Q: What surface of the target does the binder cover?

A: The target is a quercetin 2,3-dioxygenase C-terminal cupin domain-containing protein from Flavobacteriia. The binder, a nanobody, lies across several strands and neighbouring loops, where hydrophobic patches sit among charged side chains. All structures and binding effects here are computed, and none is measured.

Q: The target sequence is: MHNDLALDVITFKVANSYKTNYETKENDSNKLIHRAYFKSNVLIVSDAISKDYSQIDTFVIYICTEVFVKVLLENKEYELAMGETILIPASIKKLELVPEKKSKLLEVYL

The starting nanobody is: EVQLVESGGGVVQPGGSLRLSCAASGSIFSASALAWYRQAPGKQRELVALITAMGWIKSADSVKGRFTISRVNAKDTVYLQMNSLRPEDTALYYCYMQYNGIVTLLEYWGQGTLVTVSS

In silico complex, binder last:
């Protein structure tokens, strides 16, 4: 009899905690997982973004999880389609992300 | 503290021209994306034109060929050259600046400058 109540309490607690701690804003780096040895953010790219990484000393990995984004560097352009990954060396501090339509990236760094 | 100060609004006849200016303060201007938005009475605020730190430009379809956004980083200033103005361009025009670092988003809005296009 009380097993049903215990299950309901556990399910409700997890769902509320997850809901309360999650928020997303378009064109912003939304925190997903931040740990001592790596951090990951979700970017919902709906318009062109100018990223400035001068405040970190690590490389950045982008993983395109939806649609497609162009990654613009000083004099080079890379296309990043869904399922593709690109590593941005730590020496590159500025880049631009240009979508054709709303796209989603994971942004991973140390 | 970053402040955005618009100027250049006014009253102009259809077919006329205006140049809006927005002066910014602070060291983050050159790394930031800049934009002009407008809001007409009873309507939602809409993007007019955007220019990124590296100079990539997007304009609303309704103003393409008539409005040109530009920036001069040495002056911390973004401009909107508005040509062939129409009555439907009447609105309050806002300057917008966005700095996008690692998990740091800073957004700044000006107070707006009024553009009235009337015959």
């Amino acid at each position: 009899m009380h097993n049903d109540l215990a299950l309901d309490v556990i399910t409700f607690k997890v769902a509320n905690s997850y809901k309360t701690n999650y928020e997303t804003k378009e064109n912003d780096s939304n925190k997903l997982i931040h740990r001592a040895y790596f951090k990951s953010n979700v970017l919902i790219v709906s318009d062109a973004i100018s990223k400035d990484y001068s405040q970190i000393d690590t490389f950045v990995i982008y993983i395109c999880t939806e649609v497609f984004v162009k990654v613009l560097l000083e004099n080079k352009e890379y296309e990043l389609a869904m399922g593709e990954t690109i590593l941005i060396p730590a020496s590159i501090k500025k880049l631009e992300l240009v979508p054709e339509k709303k796209s989603k990236l994971l942004e991973v760094y140390l | 503290e970053v402040q955005l100060v618009e100027s250049g609004g006014g009253v102009v006849q259809p077919g006329g021209s205006l140049r809006l200016s927005c002066a910014a303060s602070g060291s983050i201007f050159s790394a930031s994306a800049l934009a002009w938005y407008r809001q007409a009475p009873g309507k939602q605020r809409e993007l007019v034109a955007l220019i990124t730190a590296m100079g990539w430009i997007k304009s609303a379809d309704s103003v393409k060929g008539r409005f040109t956004i530009s920036r001069v980083n040495a002056k911390d200033t973004v401009y909107l050259q508005m040509n062939s103005l129409r009555p439907e361009d009447t609105a309050l025009y806002y300057c917008y600046m966005q700095y996008n670092g690692i998990v740091t988003l800073l957004e700044y809005w000006g107070q707006g400058t009024l553009v009235t296009v009337s015959s």

Numbering runs sequentially along each chain, without an antibody scheme. How do they meet?

A: The binder's CDR2 rests on the target's strands around S50 and E96. Its CDR3 follows target residues I49 to Y53 and reaches the loop at D28.

Q: What does the first step, T52→H + G101→E + L105→H, do?

A: Predicted binding is far weaker, with no reliable pose. Originally, binder T52 hydrogen-bonds to target E96, G101 bonds through its backbone to target K51, and L105 rests against target K25 and D28. Any of the three changes could be responsible.

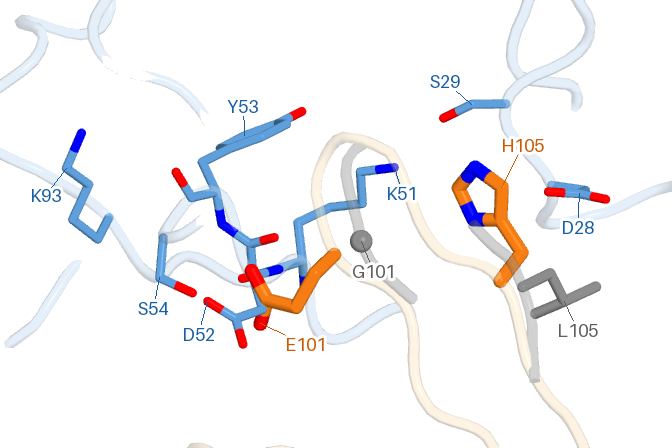
L105→H and G101→E are overlaid on the earlier pose near target D28, K51 and D52, with old side chains gray, new ones orange and target residues blue. In every panel, a dashed line is a polar contact in that particular model; the text follows the consensus of the predictions, so the two can differ.

Q: What about M54→F + W56→Y in CDR2?

A: The pair is predicted to be beneficial and becomes the running best. F54 keeps methionine's contacts with target L73, K94, L95 and E96 and adds L72. Y56 gives up L72 but still covers target A48 and V98. Phenylalanine may fill this largely hydrophobic patch better, though neither change is isolated.

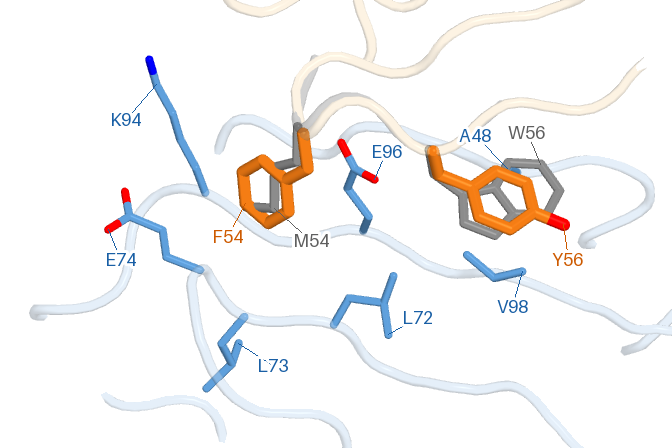
M54→F and W56→Y are shown with target A48, L72, L73 and V98.

Q: And F54→M + N100→V?

A: This is much less likely to bind, by the model, and no convincing complex forms. Methionine works at 54 in the starting design, so suspicion falls on CDR3's N100. It hydrogen-bonds to target K51 and the backbone of N27, and valine has no polar group to offer.

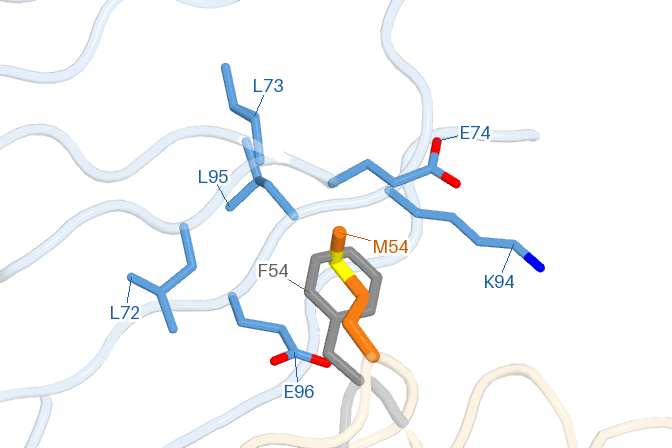
F54→M is shown with target L72, L73 and K94 to E96.

Q: Next is L50→V + F54→D.

A: It is predicted to be severely damaging, leaving the pose uncertain. Binder L50 only grazes target A48, so the likelier cause is aspartate, which removes the ring from target L72 and L73 and brings negative charge near E96.

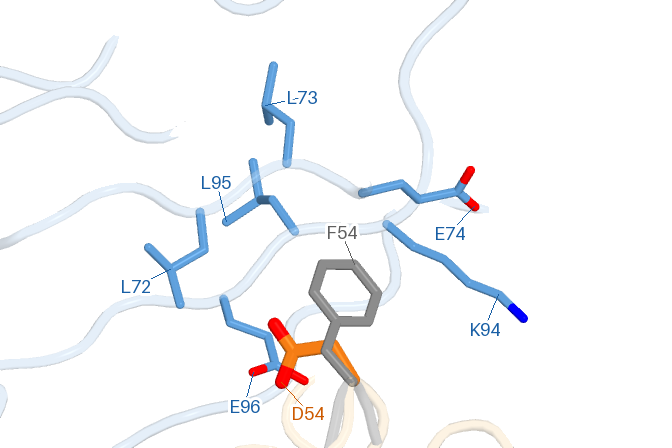
F54→D is overlaid on the earlier pose beside target L72, L73 and E96.

Q: How does A33→V + L105→E fare?

A: It is predicted to bind more tightly, and both changes join the running best. In CDR1, valine packs against target I49 and S50, where alanine only brushed S50. E105 trades leucine's contact with target K25 for hydrogen bonds to S29 and a salt bridge to K51, perhaps offsetting the like charge of nearby D28. Binder Q98 and T104 gain hydrogen bonds to target D28 and Q55, while N100 loses its bond to K51.

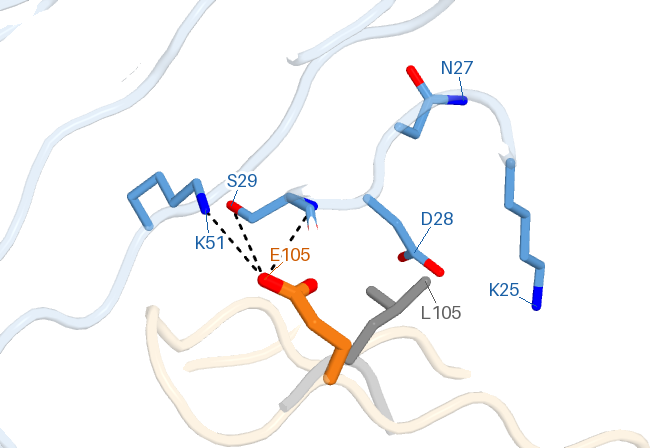
L105→E is shown with target K25, D28, S29 and K51.

Q: What happens with Y99→L + G101→N in CDR3?

A: Predicted binding is much weaker, and the binder cannot be placed with confidence. Y99 packs against and hydrogen-bonds to target D52, a bond leucine's side chain cannot make. Asparagine may also crowd the loop where glycine takes almost no room.

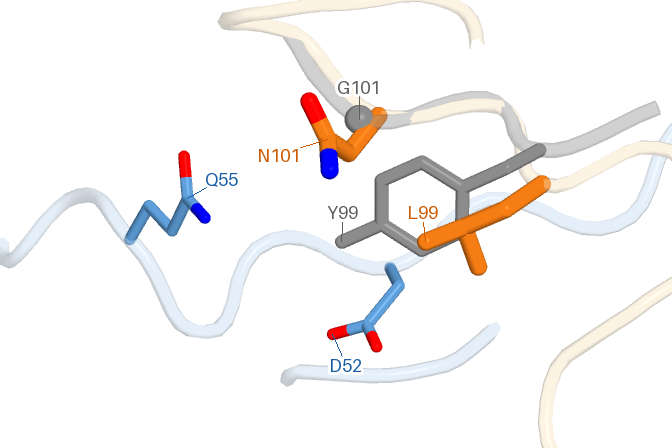
G101→N and Y99→L are shown with target D52 and Q55.

Q: And Y56→W + Y99→I + G101→D?

A: The combination is predicted to be strongly deleterious, again without a dependable pose. Tryptophan covers target A48 and V98 in the starting design, which points toward the CDR3 changes. They remove tyrosine's hydroxyl and add an acid near target D52.

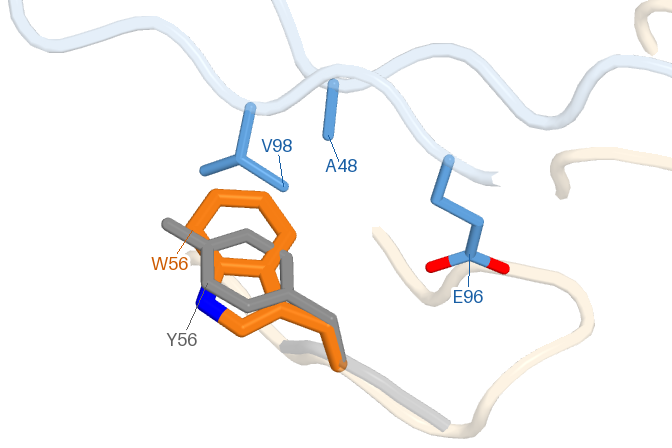
Y56→W is overlaid on the earlier pose near target A48, E96 and V98.

Q: What of Y99→V + G101→S + E107→G?

A: By the model, this is far less likely to bind, and no clear pose emerges. The same two CDR3 positions are disturbed, and the binder's E107 can no longer form its salt bridge with target K25. Their shares of the loss cannot be separated.

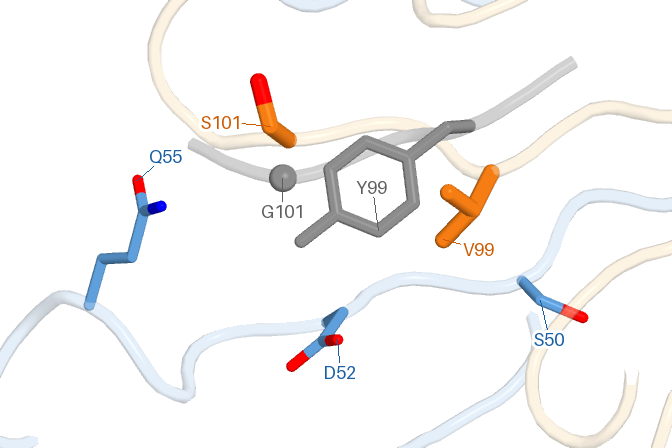
G101→S and Y99→V are shown with target S50, D52 and Q55.

Q: Then V33→F + G101→E?

A: Predicted binding is far weaker, and the arrangement is unresolved. Phenylalanine may be too large for valine's place against target I49 and S50. But this step also replaces binder G101, so it says little about position 33 alone.

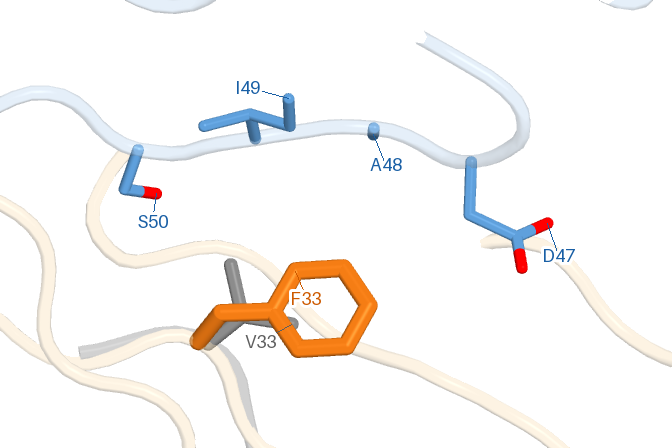
V33→F is overlaid on the earlier pose beside target D47 to S50.

Q: What does Y56→D + I102→F + V103→F give?

A: It is predicted to be highly damaging, with no trustworthy complex. Aspartate is a poor substitute for a ring on target A48 and V98. Binder I102 nestles among the target's Y53, I56, E107 and Y109, where phenylalanine might not fit. V103 only skims target Q55.

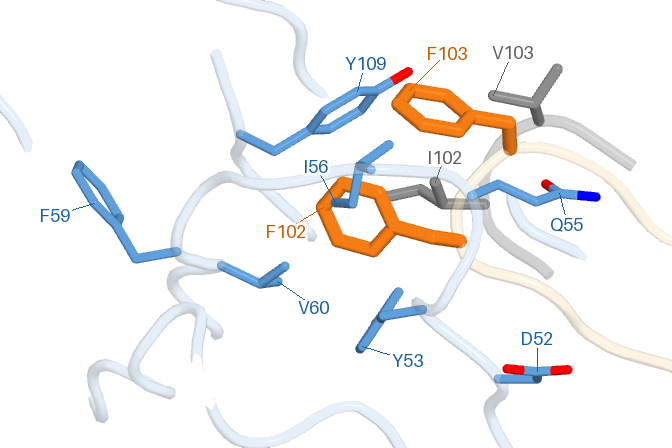
I102→F and V103→F are overlaid on the earlier pose near target Y53, Q55, I56 and Y109.

Q: And V33→S + I102→L + V103→P?

A: These are predicted to be about neutral, so the running best stays. S33 exchanges packing for a hydrogen bond to target S50, L102 touches the same target residues as isoleucine, and P103 remains peripheral. Binder G101 and T104 lose their bonds to target K51 and Q55, suggesting that neither bond is indispensable.

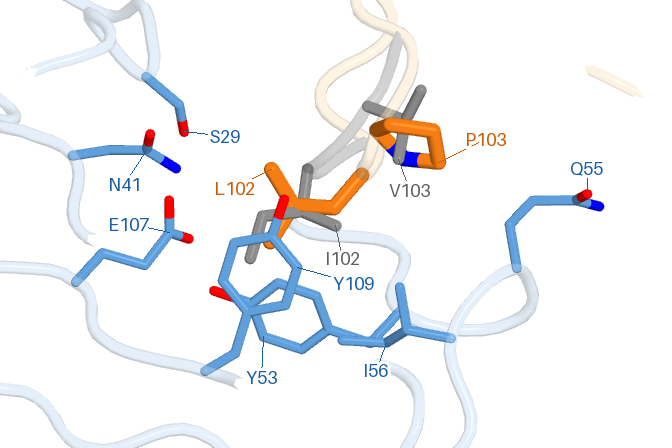
I102→L and V103→P are shown with target Y53, Q55, I56 and Y109.

Q: What about F54→R + Q98→A + E105→T?

A: The variant is predicted to bind much more weakly. R54 keeps target L73 and E96 but loses L72, E74, K94 and L95, and forms no salt bridge. A98 drops glutamine's bonds to target N27 and D28. T105 hydrogen-bonds to D28 but gives up S29 and K51. Both CDR2 and CDR3 thus seem to loosen their hold.

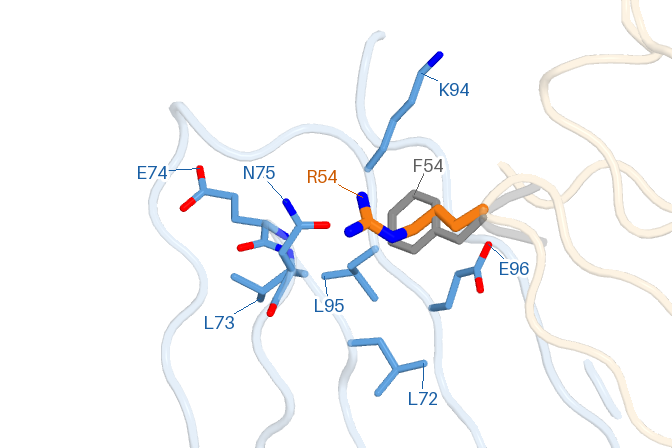
F54→R is shown with target L72 to N75 and K94 to E96.

Q: How does T52→I + G101→M come out?

A: It is much less likely to bind, by the model, which settles on no firm pose. Isoleucine lacks the hydroxyl that binder T52 offers target E96, and methionine puts a long side chain where glycine has none. Either could explain the loss.

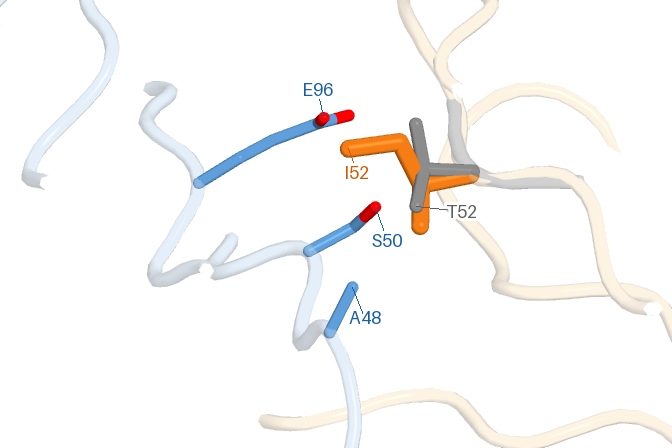
T52→I is overlaid on the earlier pose near target A48, S50 and E96.

Q: And G101→A + T104→V?

A: Predicted binding is weaker, though a pose survives. A101 loses the backbone bond to target K51 and only grazes D52, while V104 loses threonine's bonds to target Q55. Every bigger replacement for G101 accompanies a far larger loss, which suggests limited room or a loop shape that needs glycine.

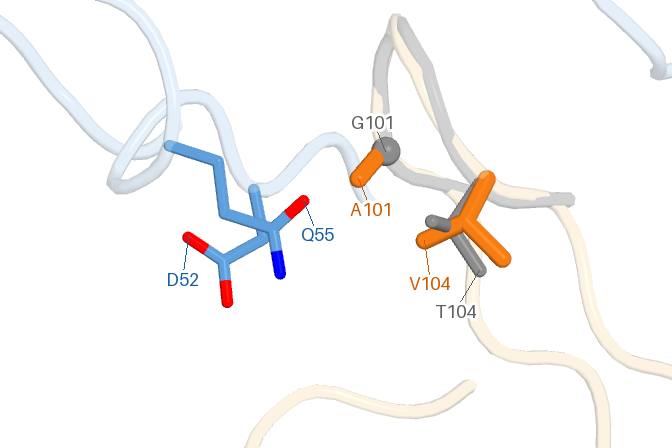
G101→A and T104→V are shown with target D52 and Q55.

Q: What does Q98→R + V103→T + E107→D do?

A: It is predicted to be advantageous, and all three enter the running best. R98 keeps the bond to target N27's backbone and turns the hydrogen bond with D28 into a salt bridge, a plausible source of the gain. T103 lightly touches target H34, N41 and Y109 instead of Q55. The shorter D107 loses the salt bridge to target K25, and binder T104 and E105 each lose a hydrogen bond, evidently affordable losses here.

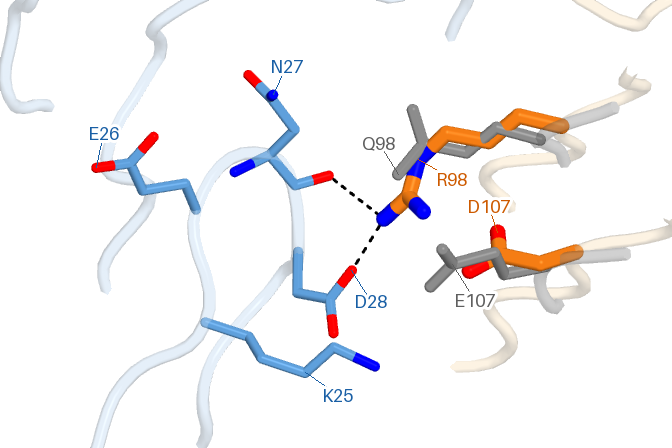
Q98→R and E107→D are shown with target K25 to D28.

Q: What about Y56→W + Y99→L?

A: The pair is predicted to bind more weakly. W56 covers target A48 and V98 just as tyrosine does, whereas L99 loses the hydrogen bond and most of the packing with target D52, making it the likelier cause. Since a pose persists with L99 here, G101→N probably contributes to the larger loss in the earlier pairing.

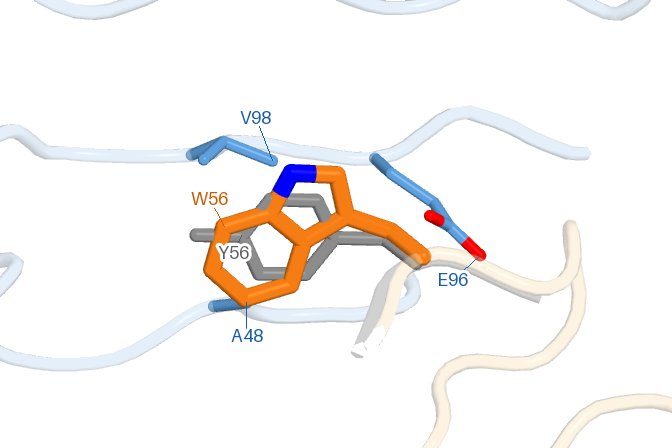
Y56→W is shown with target A48, E96 and V98.

Q: And T52→D + N100→S + D107→L?

A: This is predicted to be very deleterious, with no credible pose. Aspartate at binder position 52 would face the like charge of target E96. Serine may be too short to copy N100's bond to target N27 and its packing on I49 and K51. Binder D107 has no stable contact to lose.

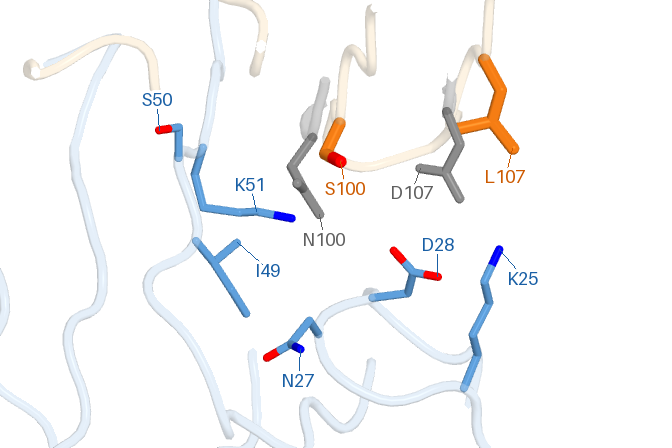
N100→S and D107→L are shown with target K25, N27, I49 and K51.

Q: Which design is best overall?

A: It is the one carrying A33→V + M54→F + W56→Y + Q98→R + V103→T + L105→E + E107→D. It is predicted to bind much more tightly than the start, with a confidently modelled interface.

Its sequence is: EVQLVESGGGVVQPGGSLRLSCAASGSIFSASVLAWYRQAPGKQRELVALITAFGYIKSADSVKGRFTISRVNAKDTVYLQMNSLRPEDTALYYCYMRYNGITTELDYWGQGTLVTVSS

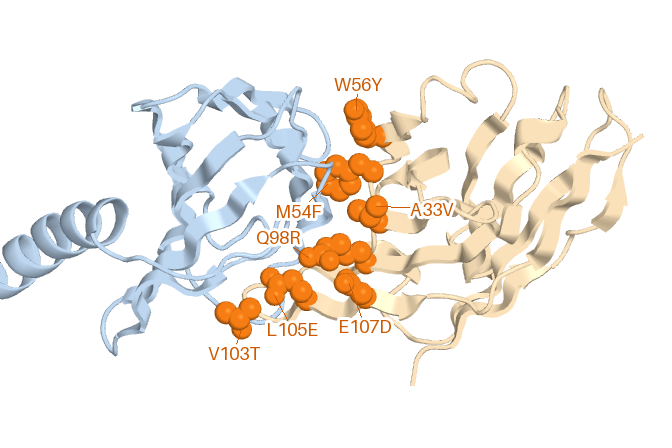
The final complex shows the target in pale blue, the binder in pale orange and side chains that differ from the start as orange spheres.

Q: What does this target want from a binder?

A: With the caution that changes always come in groups, the predictions favor a hydrophobic CDR2 grip with polar anchors. Binder F54 covers the target's L72, L73 and L95, and Y56 covers A48 and V98. T52 offers a small hydroxyl to target E96, K58 pairs with target D47, and a compact residue at 33 suits target S50.

In CDR3 they favor arginine at 98 against target D28, tyrosine at 99 against D52, asparagine at 100 reaching N27, and glycine at 101. Binder position 102 takes isoleucine or leucine beside target Y53, I56 and Y109, and glutamate at 105 fits by target S29. Binder positions 103 and 107 appear more forgiving.

The predictions argue against any side chain at binder 101, charge at 54, acid at 52 or 56, aliphatic replacements for Y99, and losing the hydrogen-bonding groups of T52 or N100.